Side-chain replacements in a nanobody against a DUF3775 domain-containing protein

The target was a DUF3775 domain-containing protein from Hyphomicrobiales, possibly a single domain of it.

Target sequence: MLQDHDDDPVREELGSLISELSVDEQIDLVALTWLGRDDGRAADWDDVREQATYAHNRHTADYLCGNPLLDDHLEAGLDAIGLSCSG

Starting nanobody, numbered sequentially along the chain: QVQLQESGGGLVQAGGSLRLSCAASGRTKYLGAMGWFRQAPGKEREFVAAVSLSSGSTYYADSVKGRFTISRDNAKNTVFLQMNSLKPEDTAVYYCAGDDFDGPNEEGFNVLYWGKGTQVTVSS

Structure prediction before any mutation:
Amino acid sequence: MLQDHDDDPVREELGSLISELSVDEQIDLVALTWLGRDDGRAADWDDVREQATYAHNRHTADYLCGNPLLDDHLEAGLDAIGLSCSG
Amino acid sequence: QVQLQESGGGLVQAGGSLRLSCAASGRTKYLGAMGWFRQAPGKEREFVAAVSLSSGSTYYADSVKGRFTISRDNAKNTVFLQMNSLKPEDTAVYYCAGDDFDGPNEEGFNVLYWGKGTQVTVSS
């Protein structure tokens, strides 16, 4: 998923998008990723987001782009809070 | 959030060895990296070694490569620093460090959690 797949245009576009997001949006992405990674539920959202806020720094976007399972984790996190990309 | 507790510091002769330990407790679910920094009197705190808690990859400052080894005990949220061939210039307070993000490299990592430090003194 991540930059081990060097020439993927979709991956490069995603990386650019993440870098342009606001701090709050980057925090939301981290929280969604952790929620999906850890098989969390909607009730866990406030706690996970609070931790992601606490963890945030200037390298948050690099952390997200460095996760080879980012797509899978984001999809699972969105599903957990009732938001599906495929609809 | 996370508390880090160091142990194993002390006085040792040059050429000797010490093993430092750091136990993490608290909300350790999100820990992505742990490592060691050190600070000699009158100097800035500097990176020594780190380990990625997700991949197990290890990273070292040039000044300690080949002499120090960082390792991890998965069962206990504990990291170790084996310090061999110690020199007087290794004398410092050694701090355990942690971050929720897994981003260590050879230059260090962003530190979210600090231990209180343990003194290592290498006599000539």
């Amino acid at each position: 998923m991540l930059q081990d797949h060097d020439d993927d245009p979709v991956r490069e576009e995603l990386g650019s998008l993440i870098s342009e997001l606001s701090v709050d949006e980057q925090i939301d992405l981290v929280a969604l990723t952790w929620l999906g990674r850890d098989d969390g539920r909607a009730a866990d959202w406030d706690d996970v987001r609070e931790q992601a806020t606490y963890a945030h720094n200037r390298h948050t976007a690099d952390y997200l782009c460095g996760n080879p399972l980012l797509d899978d984790h984001l999809e699972a996190g969105l599903d957990a809070i009732g938001l599906s990309c495929s609809g | 959030q996370v508390q880090l507790q160091e142990s194993g510091g002390g006085l040792v002769q040059a050429g000797g060895s010490l093993r430092l330990s750091c136990a993490a407790s608290g909300r350790t679910k999100y820990l992505g990296a742990m490592g060691w920094f050190r600070q000699a009197p009158g100097k800035e705190r500097e990176f020594v070694a780190a380990v990625s808690l997700s991949s197990g990859s290890t990273y070292y400052a040039d000044s300690v490569k080949g002499r120090f080894t960082i390792s991890r005990d998965n069962a206990k949220n504990t990291v170790f620093l084996q310090m061999n061939s110690l020199k007087p210039e290794d004398t410092a307070v050694y701090y355990c460090a942690g971050d929720d993000f897994d981003g260590p490299n050879e230059e260090g990592f962003n530190v979210l959690y600090w231990g209180k430090g343990t003194q290592v003194t290498v006599s000539s």

All structures and binding outcomes described here came from computational prediction, not from measurement.

Once tyrosine 30 to aspartate was adopted in CDR1, the binder was predicted to bind the target much more loosely. Tyr30 had rested against the target's Trp34 and Gln51, and the mutant had no reliable placement on the target. A short, charged side chain was probably a poor substitute for an aromatic ring beside a tryptophan. The starting design remained the parent sequence.

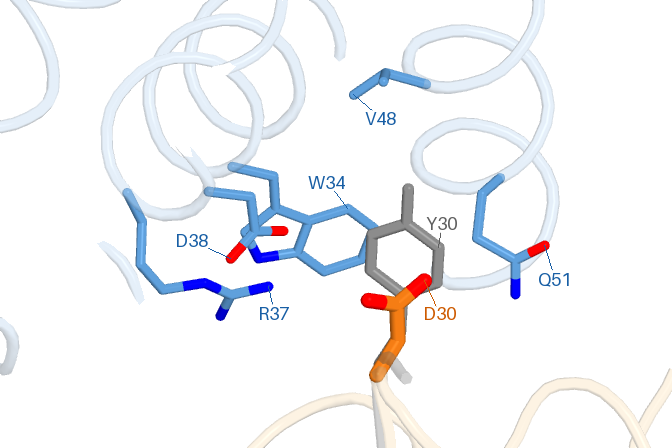
Tyrosine 30 to aspartate, laid onto the earlier pose near target Trp34 and Gln51, with the old side chain gray, the new one orange and target residues blue. Here and below, any dashes link polar atoms that lie close in one sampled model; the text follows the consensus of the predictions, so the two can differ.

The binder was next modified through lysine 29 to arginine, also in CDR1, and its predicted affinity held steady. Lys29 had lain against the target's Asp38 and formed a salt bridge with it. Arg29 only grazed target Arg37 and Asp38, while the binder's Tyr30 picked up contact with target Val48. The salt bridge therefore seemed dispensable or easily offset. The parent sequence kept lysine.

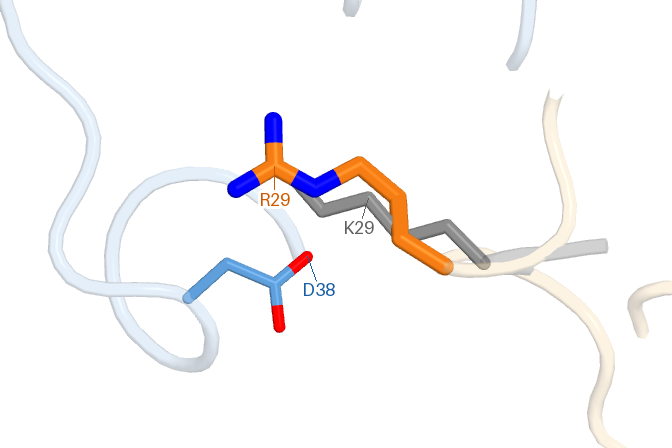
Lysine 29 to arginine, beside target Asp38.

The computed verdict on aspartate 100 to threonine, in CDR3, was sharply reduced binding. Asp100 had sat against the target's Trp34 and Ala55 and made a hydrogen bond to its Gln51. No trustworthy pose emerged with threonine, which branches next to the backbone and may have been awkward in this space. The replacement was dropped.

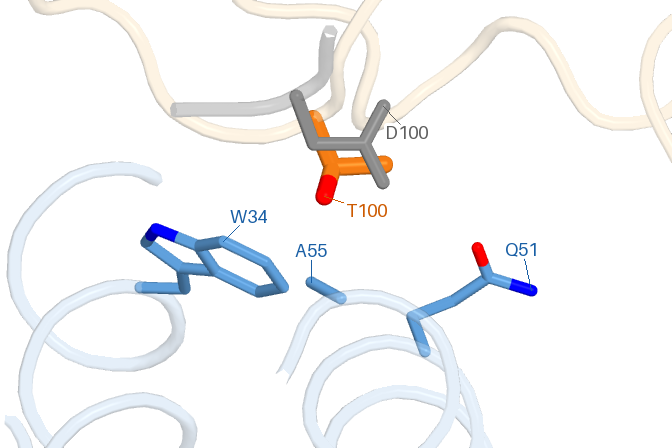
Aspartate 100 to threonine, among target Trp34, Gln51 and Ala55.

The binder bearing both leucine 112 to isoleucine and tyrosine 113 to glutamine, in CDR3, was predicted to engage the target far less tightly than the parent sequence. Leu112 had covered the target's Tyr54 and Ala55, while Tyr113 had leaned on target Tyr54 and hydrogen-bonded to Gln51. The mutant's position was uncertain. Reshaping one hydrophobic side chain and removing the neighboring ring could each have disturbed this patch, so neither could be blamed alone. Both were discarded.

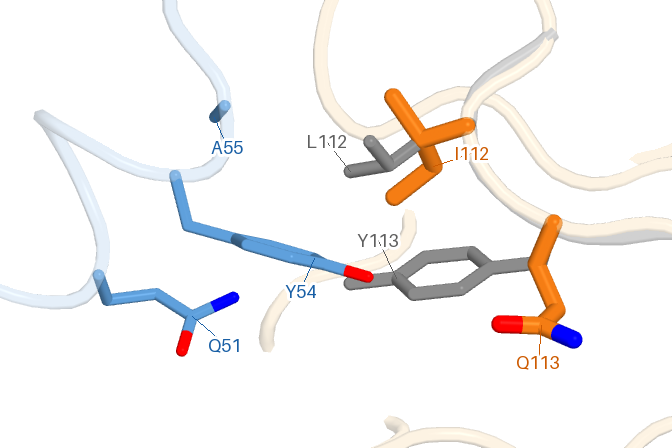
Leucine 112 to isoleucine and tyrosine 113 to glutamine, laid onto the earlier pose by target Gln51, Tyr54 and Ala55.

The outcome of arginine 27 to histidine, in CDR1, was a predicted loss of binding. Arg27 had formed a salt bridge with the target's Asp47, and the mutant could not be placed with confidence. Histidine is shorter and mostly uncharged at neutral pH, so it was unlikely to sustain that pairing. Arginine stayed.

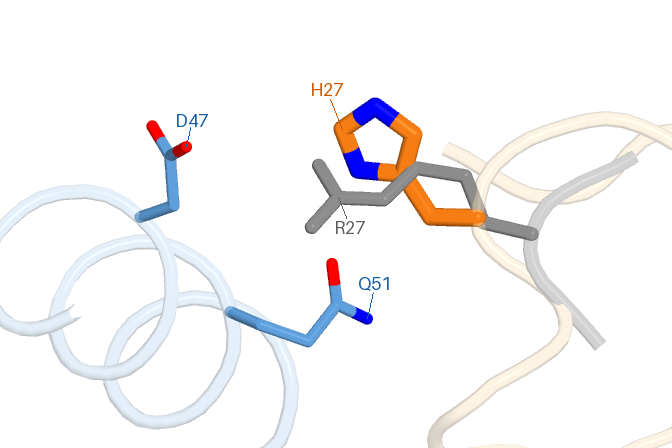
Arginine 27 to histidine, near target Asp47 and Gln51.

Swapped into the parent sequence, aspartate 100 to tyrosine severely impaired modelled binding. The aspartate's contacts with target Trp34, Gln51 and Ala55 gave way to an unreliable pose. Taken with the threonine mutant, this suggested a cramped site that accepted neither a large ring nor a branch near the backbone. The parent sequence was unchanged.

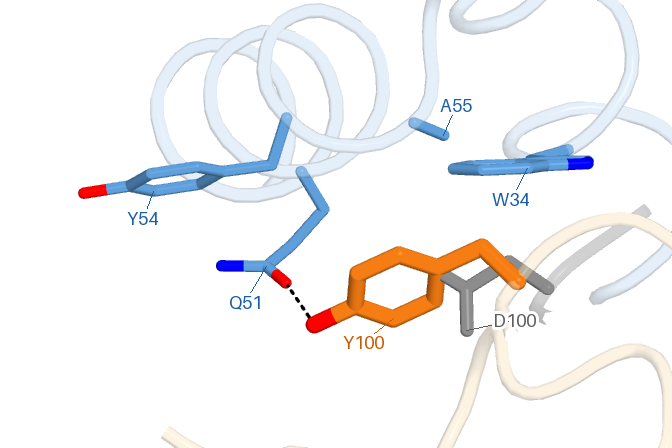
Aspartate 100 to tyrosine, among target Trp34, Gln51, Tyr54 and Ala55.

With phenylalanine 101 to isoleucine adopted in CDR3, the binder was expected to bind much more loosely. Phe101 had nestled among the target's Val30, Trp34, Ala55, His56, Asn57, Thr60 and Tyr63, where helical residues met a loop. The mutant found no dependable pose. Isoleucine is also hydrophobic, so the pocket apparently needed the size or flat shape of the ring. Phenylalanine was retained.

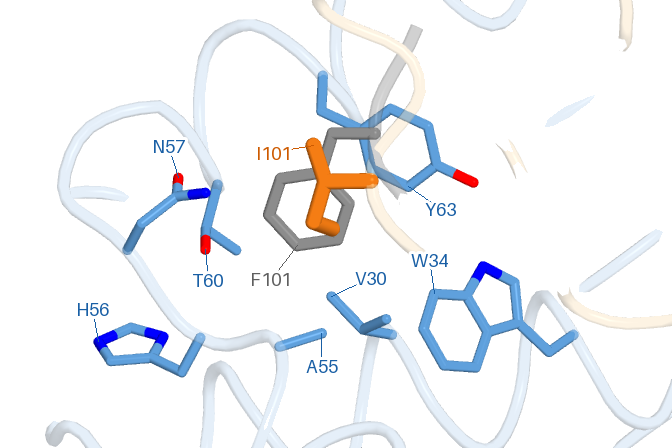
Phenylalanine 101 to isoleucine, surrounded by target Val30, Trp34, Ala55, His56, Asn57, Thr60 and Tyr63.

When the binder was modified through tyrosine 113 to tryptophan, its predicted affinity fell steeply. Tyr113 had combined packing against target Tyr54 with a hydrogen bond to target Gln51, whereas the mutant had no convincing placement. Aromatic character alone was evidently not enough, perhaps because the wider indole fitted poorly or presented its polar group in a different place. It was not carried forward.

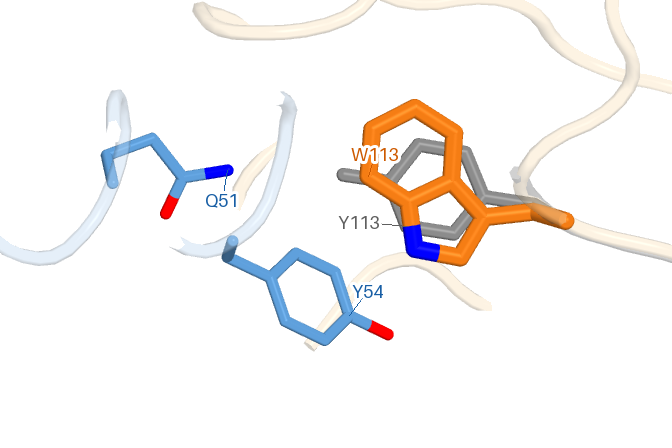
Tyrosine 113 to tryptophan, laid onto the earlier pose beside target Gln51 and Tyr54.

For arginine 27 to tyrosine, the predicted verdict was greatly reduced binding. As with histidine, the mutant had no credible pose to compare with the original salt bridge to target Asp47. A rigid, neutral ring presumably could not stand in for a flexible, positive side chain, although the contacts did not explain why tyrosine fared worse than histidine. Arg27 again stayed.

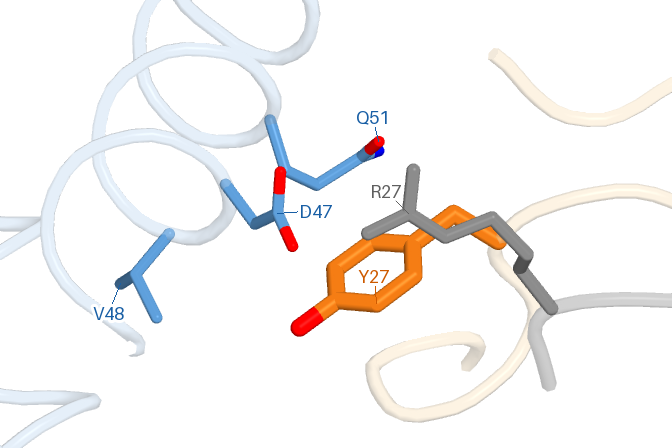
Arginine 27 to tyrosine, near target Asp47, Val48 and Gln51.

The binder bearing aspartate 100 to serine engaged the target more tightly than the parent sequence in the prediction. Ser100 kept the contact with target Trp34 but gave up the one with Ala55 and the hydrogen bond to Gln51. Elsewhere in CDR3, Asp102 came against target Tyr63 and Glu107 formed a salt bridge with target Arg58, while Phe101 lost touch with target Val30. A small, unbranched side chain may have let the loop settle differently, which would also fit the results for threonine and tyrosine. This mutant became the parent sequence.

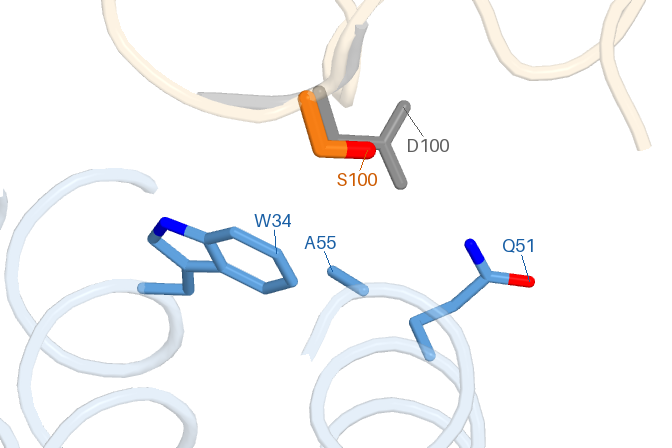
Aspartate 100 to serine, among target Trp34, Gln51 and Ala55.

The outcome of lysine 29 to arginine, now alongside Ser100, was no real change in predicted binding. Lys29 had made a backbone hydrogen bond with target Arg37 and a salt bridge with target Asp38. Arg29 preserved only the backbone bond, and the binder's Arg27 lost a hydrogen bond to target Gln51. This again suggested that little depended on the pairing with Asp38. Lysine was kept.

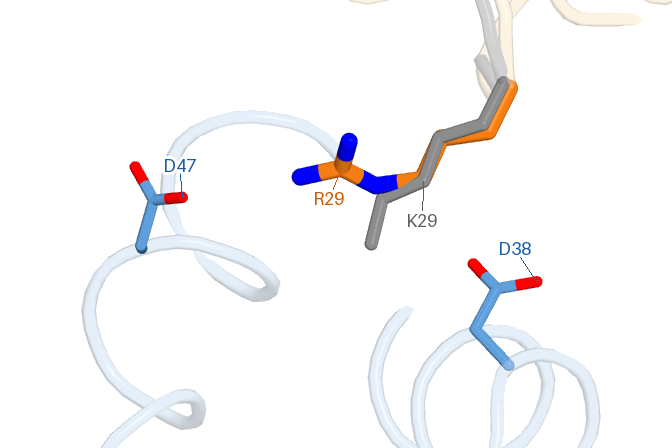
Lysine 29 to arginine, with target Asp38 and Asp47.

Swapped together into the parent sequence, asparagine 105 to aspartate and glycine 108 to arginine, both in CDR3, boosted predicted binding. Asn105 had only brushed the target's His59, and Gly108 had made no lasting contact. In the mutant, Asp105 had no persistent partner on the target, while Arg108 lay against His59. The binder's Leu112 gained a backbone hydrogen bond with target Tyr54, and its Arg27 lost the hydrogen bond to target Gln51. The long arginine offered a plausible new packing surface, but the aspartate might also have shaped the loop, and neither was tested alone. Both entered the parent sequence.

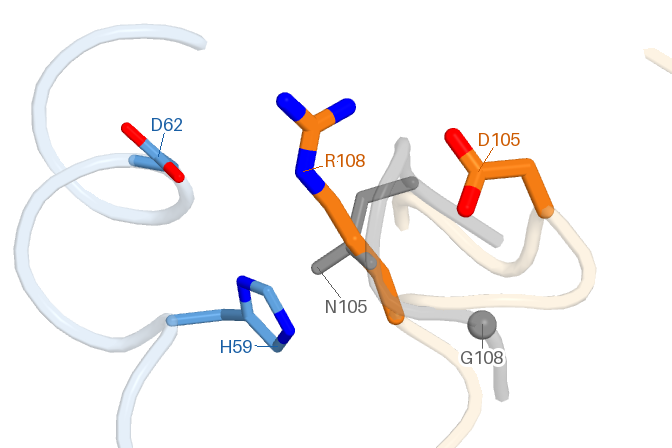
Asparagine 105 to aspartate and glycine 108 to arginine, near target His59 and Asp62, with the old binder laid onto the new pose.

Once arginine 27 to leucine was adopted, the binder was predicted to bind more loosely. Arg27 had paired with target Asp47 and rested against target Gln51, whereas Leu27 made only a glancing contact with Gln51. Histidine, tyrosine and leucine all lacked arginine's reach and dependable positive charge, pointing to the salt bridge as the likely common loss. The replacement was set aside.

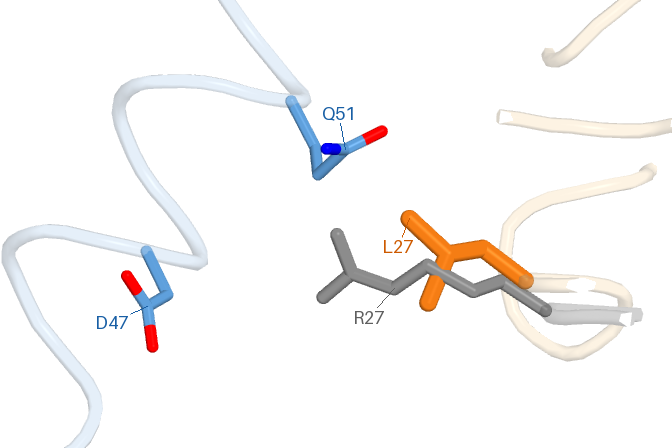
Arginine 27 to leucine, near target Asp47 and Gln51.

The binder was then altered through tyrosine 113 to valine, and its computed affinity fell. In this parent sequence Tyr113 had packed against target Tyr54, but Val113 held no consistent contact with the target. Valine was probably too short to reach that ring. Since the larger tryptophan had also been disfavored, the position seemed to call for tyrosine's particular dimensions, and tyrosine remained.

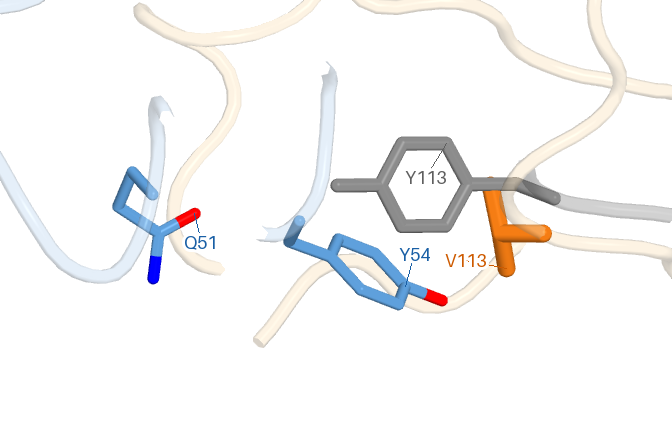
Tyrosine 113 to valine, beside target Gln51 and Tyr54.

The verdict on glycine 103 to phenylalanine, in CDR3, was greatly improved predicted binding. Gly103 had made no sustained contact, whereas Phe103 settled against the target's Asp62 and Tyr63. The binder's Lys29 regained a backbone hydrogen bond with target Arg37, and its Asn110 lost contact with target Asn57. The ring probably covered helix surface that had gone unused, and replacing a flexible glycine may also have steadied the loop. This mutant became the parent sequence.

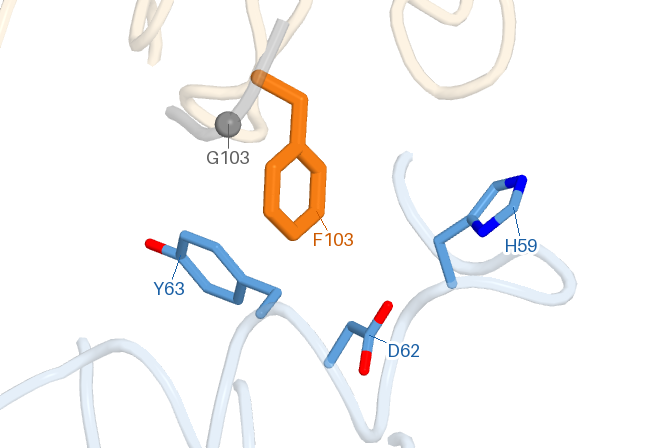
Glycine 103 to phenylalanine, near target His59, Asp62 and Tyr63.

The binder bearing phenylalanine 101 to valine was modelled to engage the target far less tightly than the parent sequence. Phe101 had filled the space bounded by target Trp34, Ala55, Asn57, Thr60 and Tyr63, and without it no reliable pose was found. As with isoleucine, a smaller, branched side chain probably left the pocket underfilled, even with Phe103 nearby. Phe101 was retained.

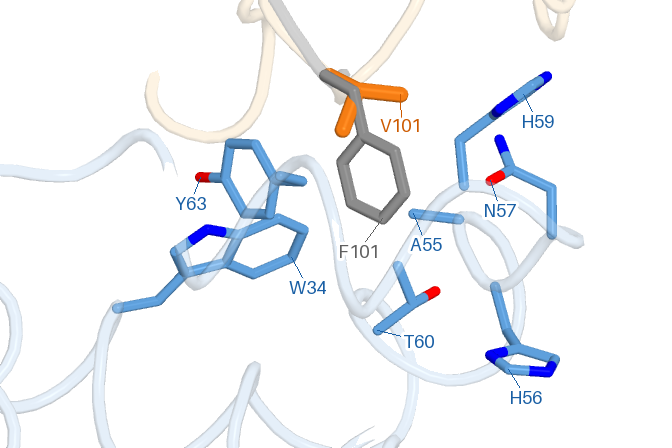
Phenylalanine 101 to valine, among target Trp34, Ala55, Asn57, Thr60 and Tyr63.

The best design overall carried aspartate 100 to serine, glycine 103 to phenylalanine, asparagine 105 to aspartate and glycine 108 to arginine, all in CDR3. It was predicted to bind far better than the starting design, with a confidently modelled interface.

Final sequence: QVQLQESGGGLVQAGGSLRLSCAASGRTKYLGAMGWFRQAPGKEREFVAAVSLSSGSTYYADSVKGRFTISRDNAKNTVFLQMNSLKPEDTAVYYCAGDSFDFPDEERFNVLYWGKGTQVTVSS

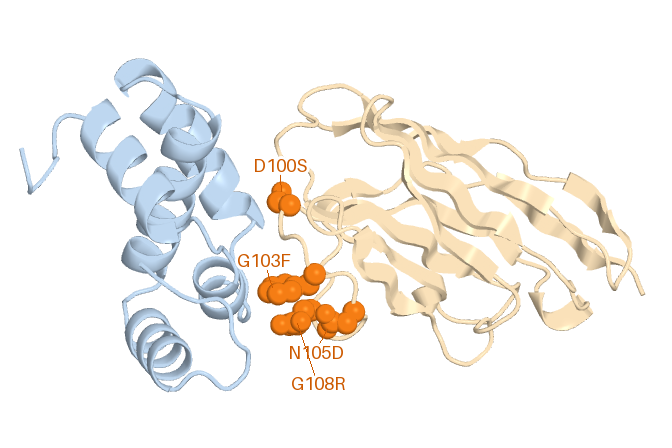
The whole final complex, with the target pale blue, the binder pale orange and side chains that differ from the start as orange spheres.

Above all, the predictions favored aromatic side chains on the target surface around Trp34, Tyr54 and Tyr63. They called for binder Phe101 in the pocket between target Trp34 and Tyr63, Phe103 against target Asp62 and Tyr63, Tyr30 against target Trp34 and Gln51, and Tyr113 against target Tyr54. Binder position 100 did best with a small, unbranched serine, and position 27 with an arginine that reached target Asp47.

Around that core, the favored design placed Glu107 at target Arg58, Asp102 at target Tyr63, Leu112 at target Tyr54 and Ala55, and Arg108 at target His59, though none of these was tested in isolation and Arg108 was supported only together with Asp105. Position 29 accepted lysine or arginine, and its contact in the final design ran through a backbone hydrogen bond with target Arg37.

The predictions argued against isoleucine or valine at binder position 101, threonine or tyrosine at 100, aspartate at 30, tryptophan or valine at 113, the pairing of Ile112 with Gln113, and giving up the positive charge at 27.